Q: The target is a thioredoxin family protein from Actinomycetota.

Target sequence: MRVELPYFDGCPNWQLADQRPRDALIQAGRDDVRVEHRRVTTPEQAQAAGFRGSPTVLVDGRDPFADQDAPVGLSCRVFRTEAGLAGAPTVEQLFRVLS

Starting nanobody, numbered sequentially like the target: QVQLQESGGGLVQAGGSLRLSCAASGRTADIDMMAWFRQTPGKEREFVAAIELPDGETLYADSVKGRLTISRGNAKNTVSLQMNVLKPDDTAVYYCAAIHRRGSQWYEYWGQGTQVTVSS

Here is the predicted structure of the unmutated complex.
């Protein structure tokens, strides 16, 4: 399993996208999985990475939180959670896609 | 492109009240929801409240229920956050966000923030 975290540092929550996937991997017993970070700063980089907004979590090259018609681009995402709105998926949401 | 301008922050005594406002301008036709978040130094931005613009339905974080009220403002594409019985723990930069939904994906634009300081 390969986990990638492309991010755009112009959005406010890019730091959270690092901590939560690591926590989810620990809970899943997958400390063998490395998390790769990539900064995305241009539309060309976004196209090449399949980047559909910040933050993005790719599991084996696919974004499990995106619809297939979601636009590629340098936008800021918000996620619906049980506790309201958040700037990144929760550890629970990530556990479900990483385990 | 959407621009957001917050106002109404300031210094207030514990137990006091403040009313924050946020005005959206630019390409506002597709805004589905407006929200307030807050952030203290060294912590992540915390959800406070949101309002759906078409129907006025509201959503609150548990930590602010009963004290903070989001509502649509008098001017087009304006929302307010009425903050009552303020506590020192409410000290933060308050950010307005405009949210566009497309399917299951939600996208946001952010304002610059307004400082609220609650002194004991």
């Amino acid at each position: 399993m390969r986990v990638e975290l492309p991010y755009f540092d112009g959005c406010p929550n890019w730091q959270l996208a690092d901590q939560r996937p690591r926590d989810a991997l620990i809970q899943a017993g997958r400390d063998d999985v490395r998390v790769e970070h990539r900064r995305v700063t241009t539309p060309e980089q976004a196209q090449a990475a399949g980047f559909r907004g910040s933050p993005t979590v790719l599991v084996d090259g696919r974004d499990p939180f995106a619809d297939q018609d979601a636009p590629v681009g340098l936008s800021c995402r918000v996620f619906r959670t049980e506790a309201g709105l958040a700037g990144a998926p929760t550890v629970e949401q990530l556990f479900r896609v990483l385990s | 492109q959407v621009q957001l301008q917050e106002s109404g922050g300031g210094l207030v005594q514990a137990g006091g009240s403040l009313r924050l406002s946020c005005a959206a301008s630019g390409r506002t036709a597709d805004i589905d929801m407006m929200a307030w978040f807050r952030q203290t130094p060294g912590k992540e931005r915390e959800f406070v409240a949101a309002i759906e613009l078409p129907d006025g339905e509201t959503l609150y974080a548990d930590s602010v229920k009963g004290r903070l009220t989001i509502s649509r403002g008098n001017a087009k594409n304006t929302v307010s956050l009425q903050m009552n019985v303020l506590k020192p723990d409410d000290t933060a930069v308050y950010y307005c966000a405009a949210i566009h939904r497309r399917g299951s994906q939600w996208y946001e634009y952010w304002g610059q923030g307004t400082q609220v300081t609650v002194s004991s």

A: The structures and binding effects here are model predictions, and experiments might show something different.

Q: Should I99V in the binder's CDR3 be avoided?

A: Yes, predicted binding drops. I99 rests against target V78, and with valine the complex cannot be placed reliably. The missing carbon may leave a gap in that hydrophobic contact.

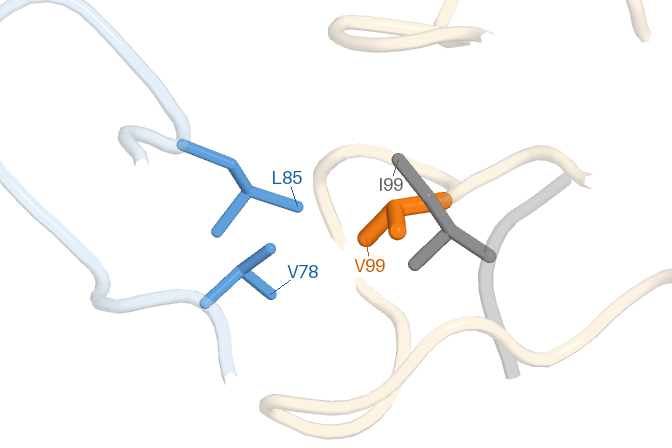
I99V near target V78 and L85, with the old side chain gray, the new one orange and target residues blue. Throughout, dashed lines are the polar contacts of just the one model drawn; some don't hold up in repeat predictions, and the text doesn't count them.

Q: Does G103S, also in CDR3, improve affinity?

A: No, predicted affinity drops. G103 only grazes target D67, and the mutant's position becomes uncertain. That contact explains little; the loop may need glycine's flexibility.

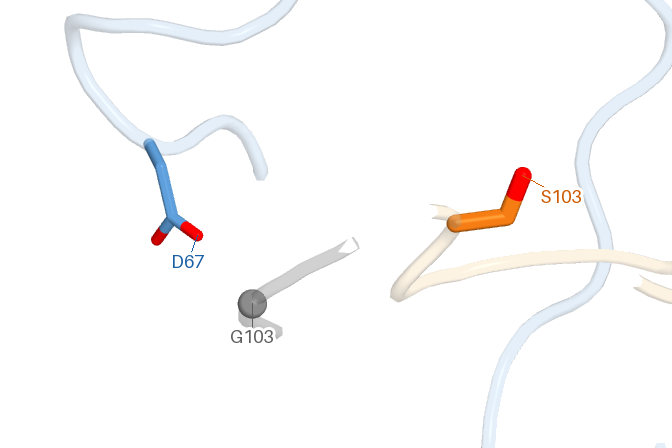
G103S laid onto the earlier pose, near target D67.

Q: How's binding affected by S104T+Y107V+E108D?

A: Negatively, in the prediction. Binder S104 hydrogen-bonds to target D67. Y107 lies against target S75 and R77 and hydrogen-bonds to the R52 backbone, while E108 pairs backbone to backbone with target C76. The mutant has no dependable binding mode, and no single mutation can be blamed.

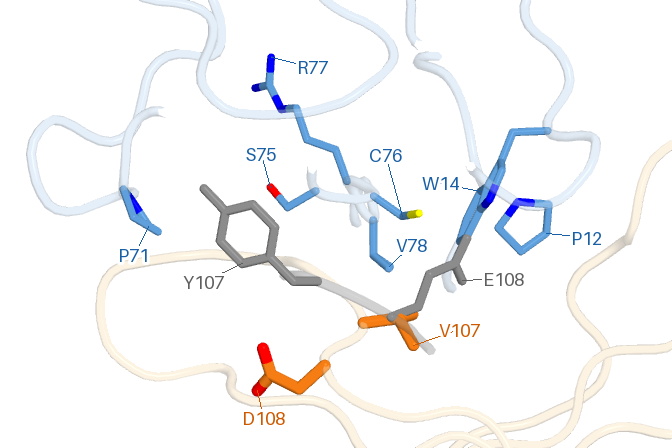
Y107V and E108D near target S75, C76 and R77.

Q: Assess whether G103I damages binding.

A: It does; modelled binding suffers. Glycine's faint touch on target D67 gives way to an unresolved arrangement. Both a small polar and a bulky hydrophobic replacement fare worse, suggesting a backbone requirement.

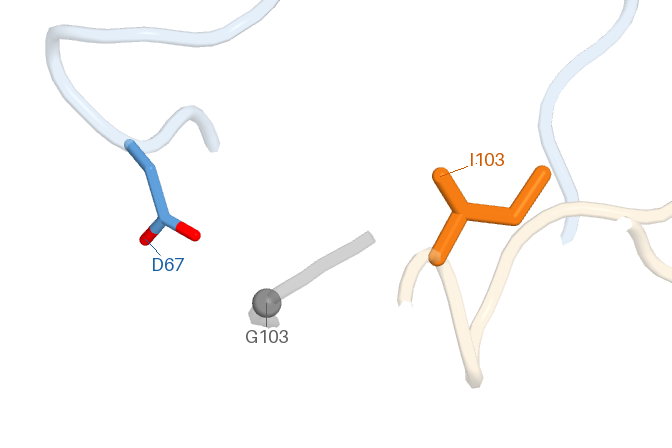
G103I laid onto the earlier pose, beside target D67.

Q: Does A35T+G103E+Y107S make the association less stable?

A: Yes, it is predicted to be less stable, with no trustworthy complex. A35 in CDR1 only brushes target L85. Glutamate replaces the glycine near acidic target D67, and serine removes the ring lying on target S75 and R77. Any of the three could contribute.

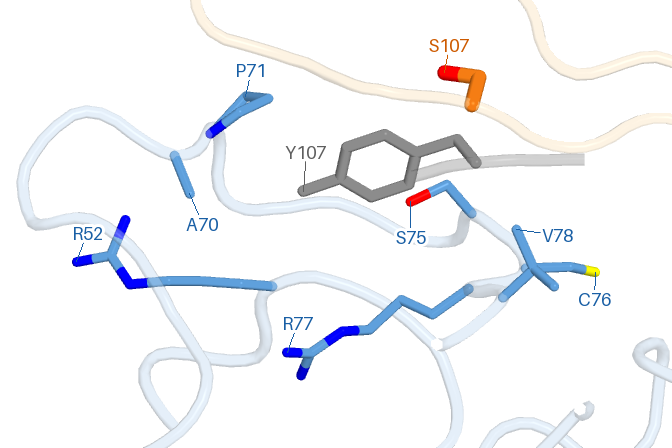
Y107S laid onto the earlier pose, near target R52, S75 and R77.

Q: If E108A were adopted, would it be worth keeping?

A: Yes, predicted binding improves greatly, and this becomes the running best. Alanine gives up glutamate's packing on target C76 and R77 but keeps the backbone hydrogen bond to C76. Binder framework residue W110 now reaches C76, while I99 loosens from target V78. A small side chain probably lets the binder settle more comfortably against this target strand.

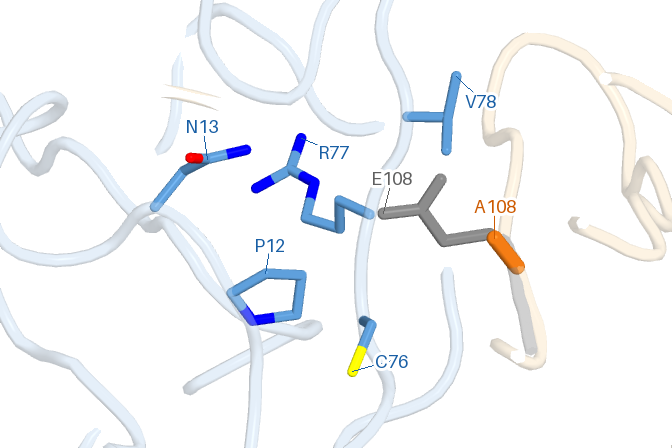
E108A beside target C76, R77 and V78.

Q: With A108 in place, should L59S in CDR2 be avoided?

A: Not necessarily; it's predicted to be neutral. Leucine leans on target G84 and serine makes no lasting contact, so that packing seems dispensable. The running best keeps leucine.

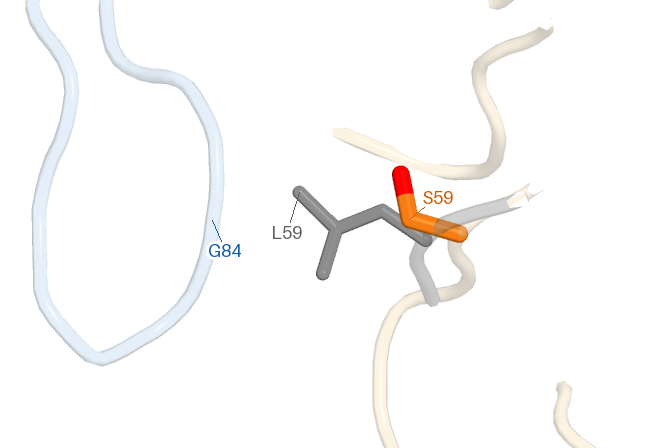
L59S near target G84.

Q: Does S104D+W106S+Y107W improve affinity?

A: No, computed affinity drops. Aspartate loses serine's hydrogen bonds to target D67, a fellow acid. S106 keeps its backbone pairing and packing with target V78 but loses tryptophan's reach to R80 and L85. W107 lies on target P71 and S75 instead of S75 and R77. Lost packing and charge repulsion are both plausible causes.

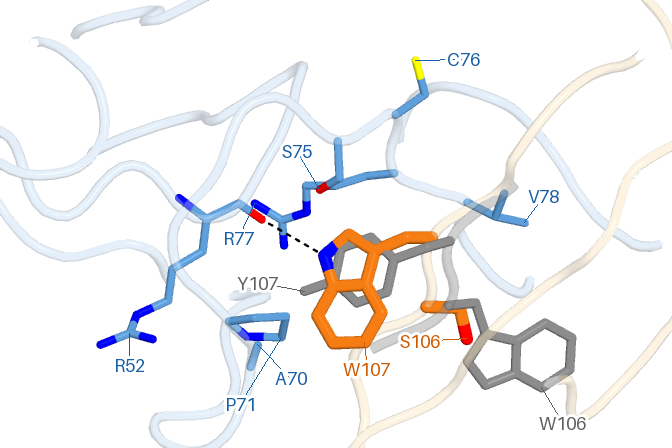
Y107W and W106S near target P71, S75, R77 and V78.

Q: How's binding affected by I99W+R102I+W106E?

A: Very negatively, by prediction, and the binder finds no clear placement. In the running best, I99 just brushes target L85, and R102 target D67 and P71. W106 covers target V78, R80 and L85, so putting a charge on that partly hydrophobic patch is a suspect, though untested alone.

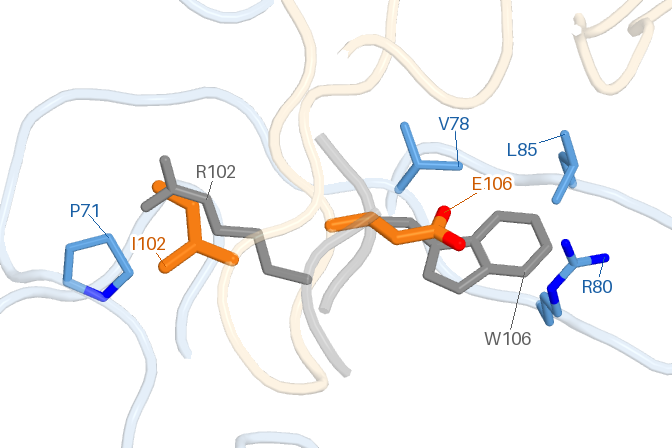
W106E and R102I near target P71, V78, R80 and L85.

Q: Assess whether M33L+I99L+Y107R damages binding.

A: It does; predicted binding suffers. Position 33 in CDR1 still grazes target L85, and L99 packs on target V78. R107 forms a salt bridge with target D67 and hydrogen bonds to S75 and the R52 backbone. However, it sits near the positive target R77, and binder S104 loses its bonds to D67. Those costs may outweigh the new contacts.

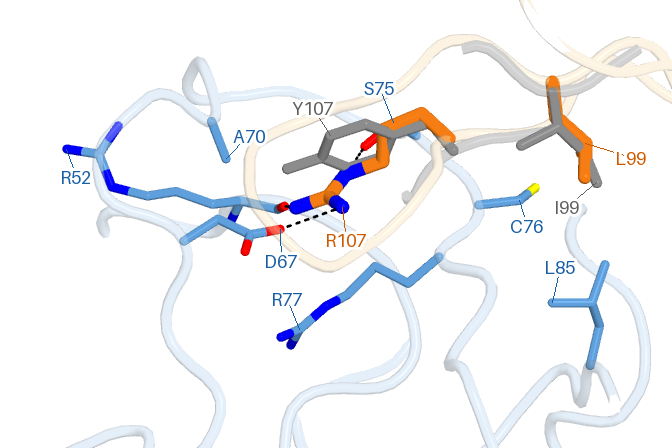
Y107R and I99L near target R52, D67, R77 and L85.

Q: Does L59M make the association less stable?

A: No, predicted stability is about the same. Methionine lies on target G84 as leucine does, and is not carried forward.

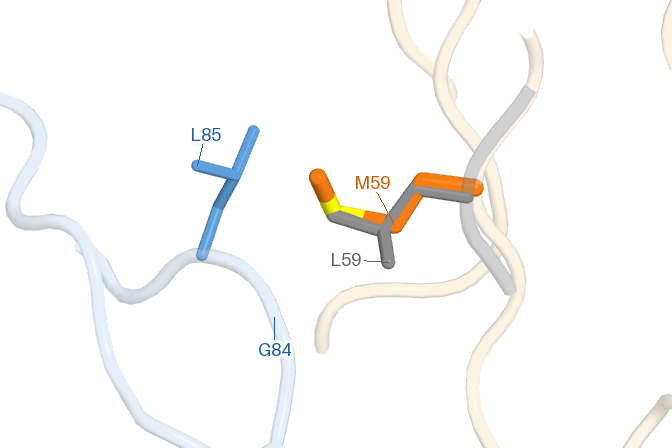
L59M beside target G84 and L85.

Q: If S104R+W106M+Y107F were adopted, would it be worth keeping?

A: Yes, modelled binding improves, making this the running best. R104 replaces serine's hydrogen bonds to target D67 with a salt bridge. Flexible M106 keeps the backbone pairing with target V78 and packs on V78, F79 and R80, giving up L85. F107 keeps a ring on target S75 and R77. Binder Q105 gains a hydrogen bond to the target R52 backbone while losing one to D67, and binder R101 comes near the like-charged target R80. The gain belongs to the three mutations together.

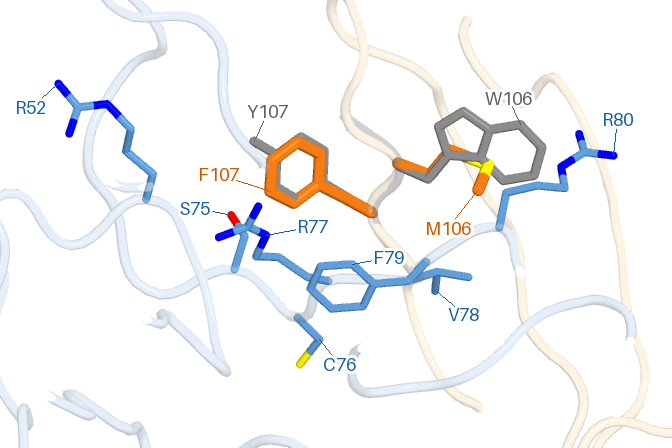
W106M and Y107F along target S75, R77, V78, F79 and R80.

Q: On that new background, should L59V+F107L+A108P be avoided?

A: Yes, predicted binding drops sharply. V59 hardly reaches target G84, and L107 loses the ring's hold on target S75 and R77. P108 packs on target C76, R77 and V78, but proline has no backbone NH, and the hydrogen bond to C76 disappears, as does binder W110's packing there. The CDR3 changes are the likelier causes, since position 59 has been tolerant.

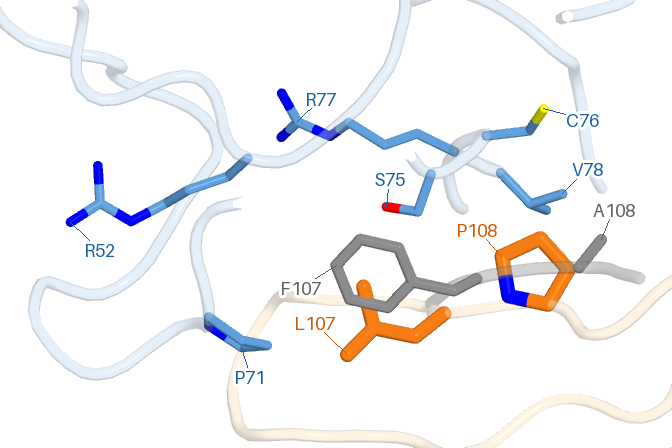
F107L and A108P near target S75, C76, R77 and V78.

Q: Does M106Q improve affinity?

A: No, predicted affinity falls steeply. Methionine packs on target V78, F79 and R80, whereas glutamine leaves the complex poorly defined. The two are similar in length, so the patch appears to need a hydrophobic side chain. That fits the weaker predictions for the mutants containing serine or glutamate here.

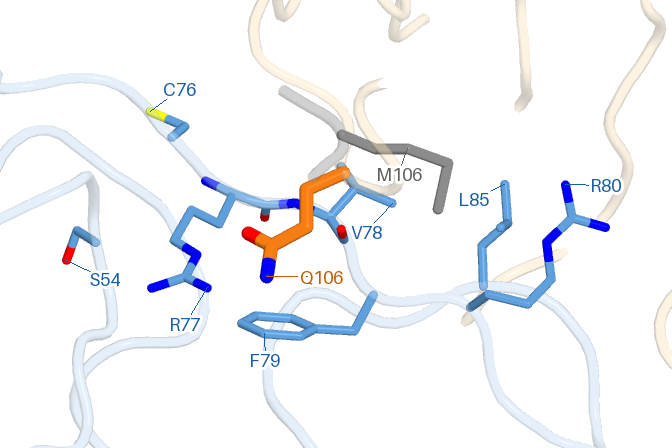
M106Q laid onto the earlier pose, near target V78, F79 and R80.

Q: How's binding affected by L59D?

A: It isn't, really, in the model. Aspartate trades packing on target G84 for a salt bridge with target R80. The pairing may only repay the cost of shedding water from the charges. Leucine stays.

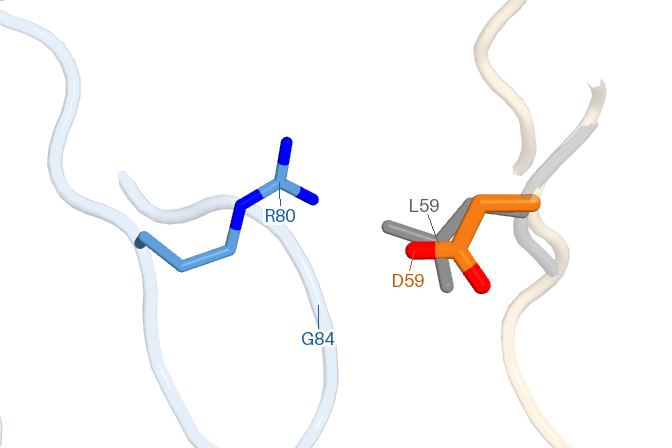
L59D near target R80 and G84.

Q: Assess whether R104G+Q105G+A108W damages binding.

A: It does; predicted binding suffers badly, and no convincing complex emerges. The glycines remove the side chains that bridge to target D67 and engage target R52 and A66. Tryptophan adds bulk where alanine pairs with target C76. Lost contacts, a floppier loop or crowding could each matter.

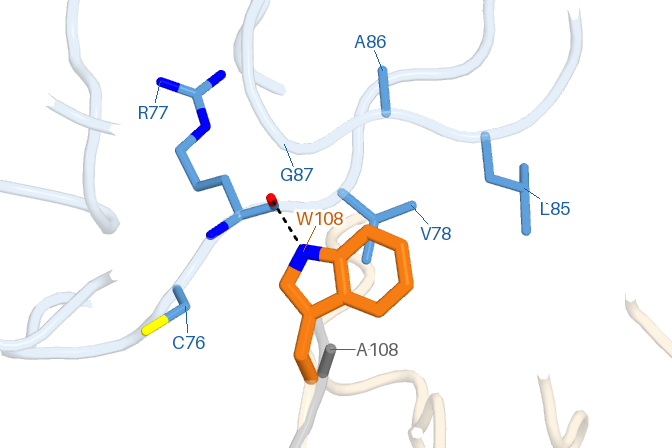
A108W near target C76, R77, V78 and L85.

Q: Does I99T make the association less stable?

A: Yes, it is predicted to be far less stable, with the binder's placement in doubt. I99 only skims target V78 and L85, too little to explain the loss. Since valine also fares worse, isoleucine's hydrophobic bulk may support CDR3's shape.

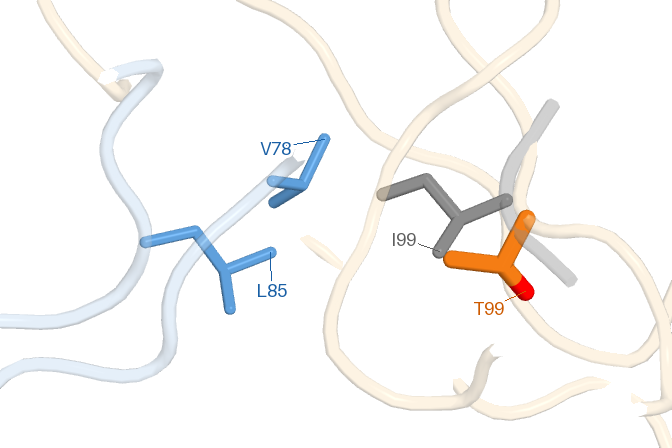
I99T laid onto the earlier pose, near target V78 and L85.

Q: Which design is best overall?

A: The one carrying S104R+W106M+Y107F+E108A. Its predicted binding is far better than the start's, though its interface is modelled with only moderate confidence.

Final sequence: QVQLQESGGGLVQAGGSLRLSCAASGRTADIDMMAWFRQTPGKEREFVAAIELPDGETLYADSVKGRLTISRGNAKNTVSLQMNVLKPDDTAVYYCAAIHRRGRQMFAYWGQGTQVTVSS

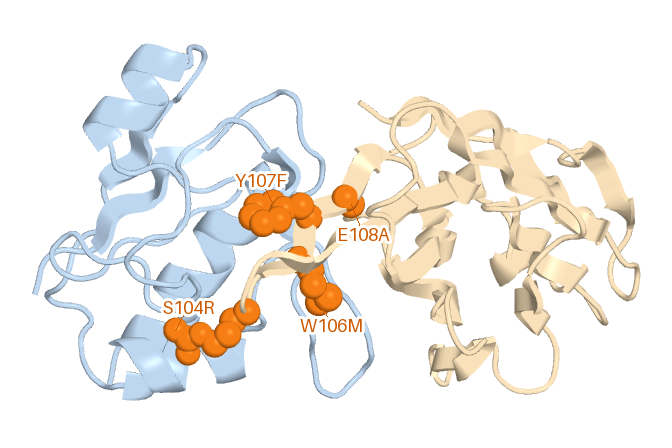
The final complex, target pale blue and binder pale orange, with side chains that differ from the start as orange spheres.

Q: What does this target want from a binder?

A: The predictions favor a CDR3 that pairs backbone to backbone with target C76 and V78, through binder positions 108 and 106. They favor small alanine at 108, a hydrophobic side chain such as methionine at 106, and an aromatic ring, phenylalanine or tyrosine, at 107 against target S75 and R77. Arginine at 104 suits target D67, although its benefit is not isolated. I99 and G103 are best retained, while position 59 tolerates varied chemistry.

The framework adds contacts that no mutant tests: binder F37 and F47 on target L85, R45 and W110 on target P12, and E44 paired with target R20.

The predictions argue against polar residues at 106, smaller ones at 99 and replacing G103. On evidence from combined mutations only, they also disfavor an acid facing target D67, losing the ring at 107, and proline or tryptophan at 108.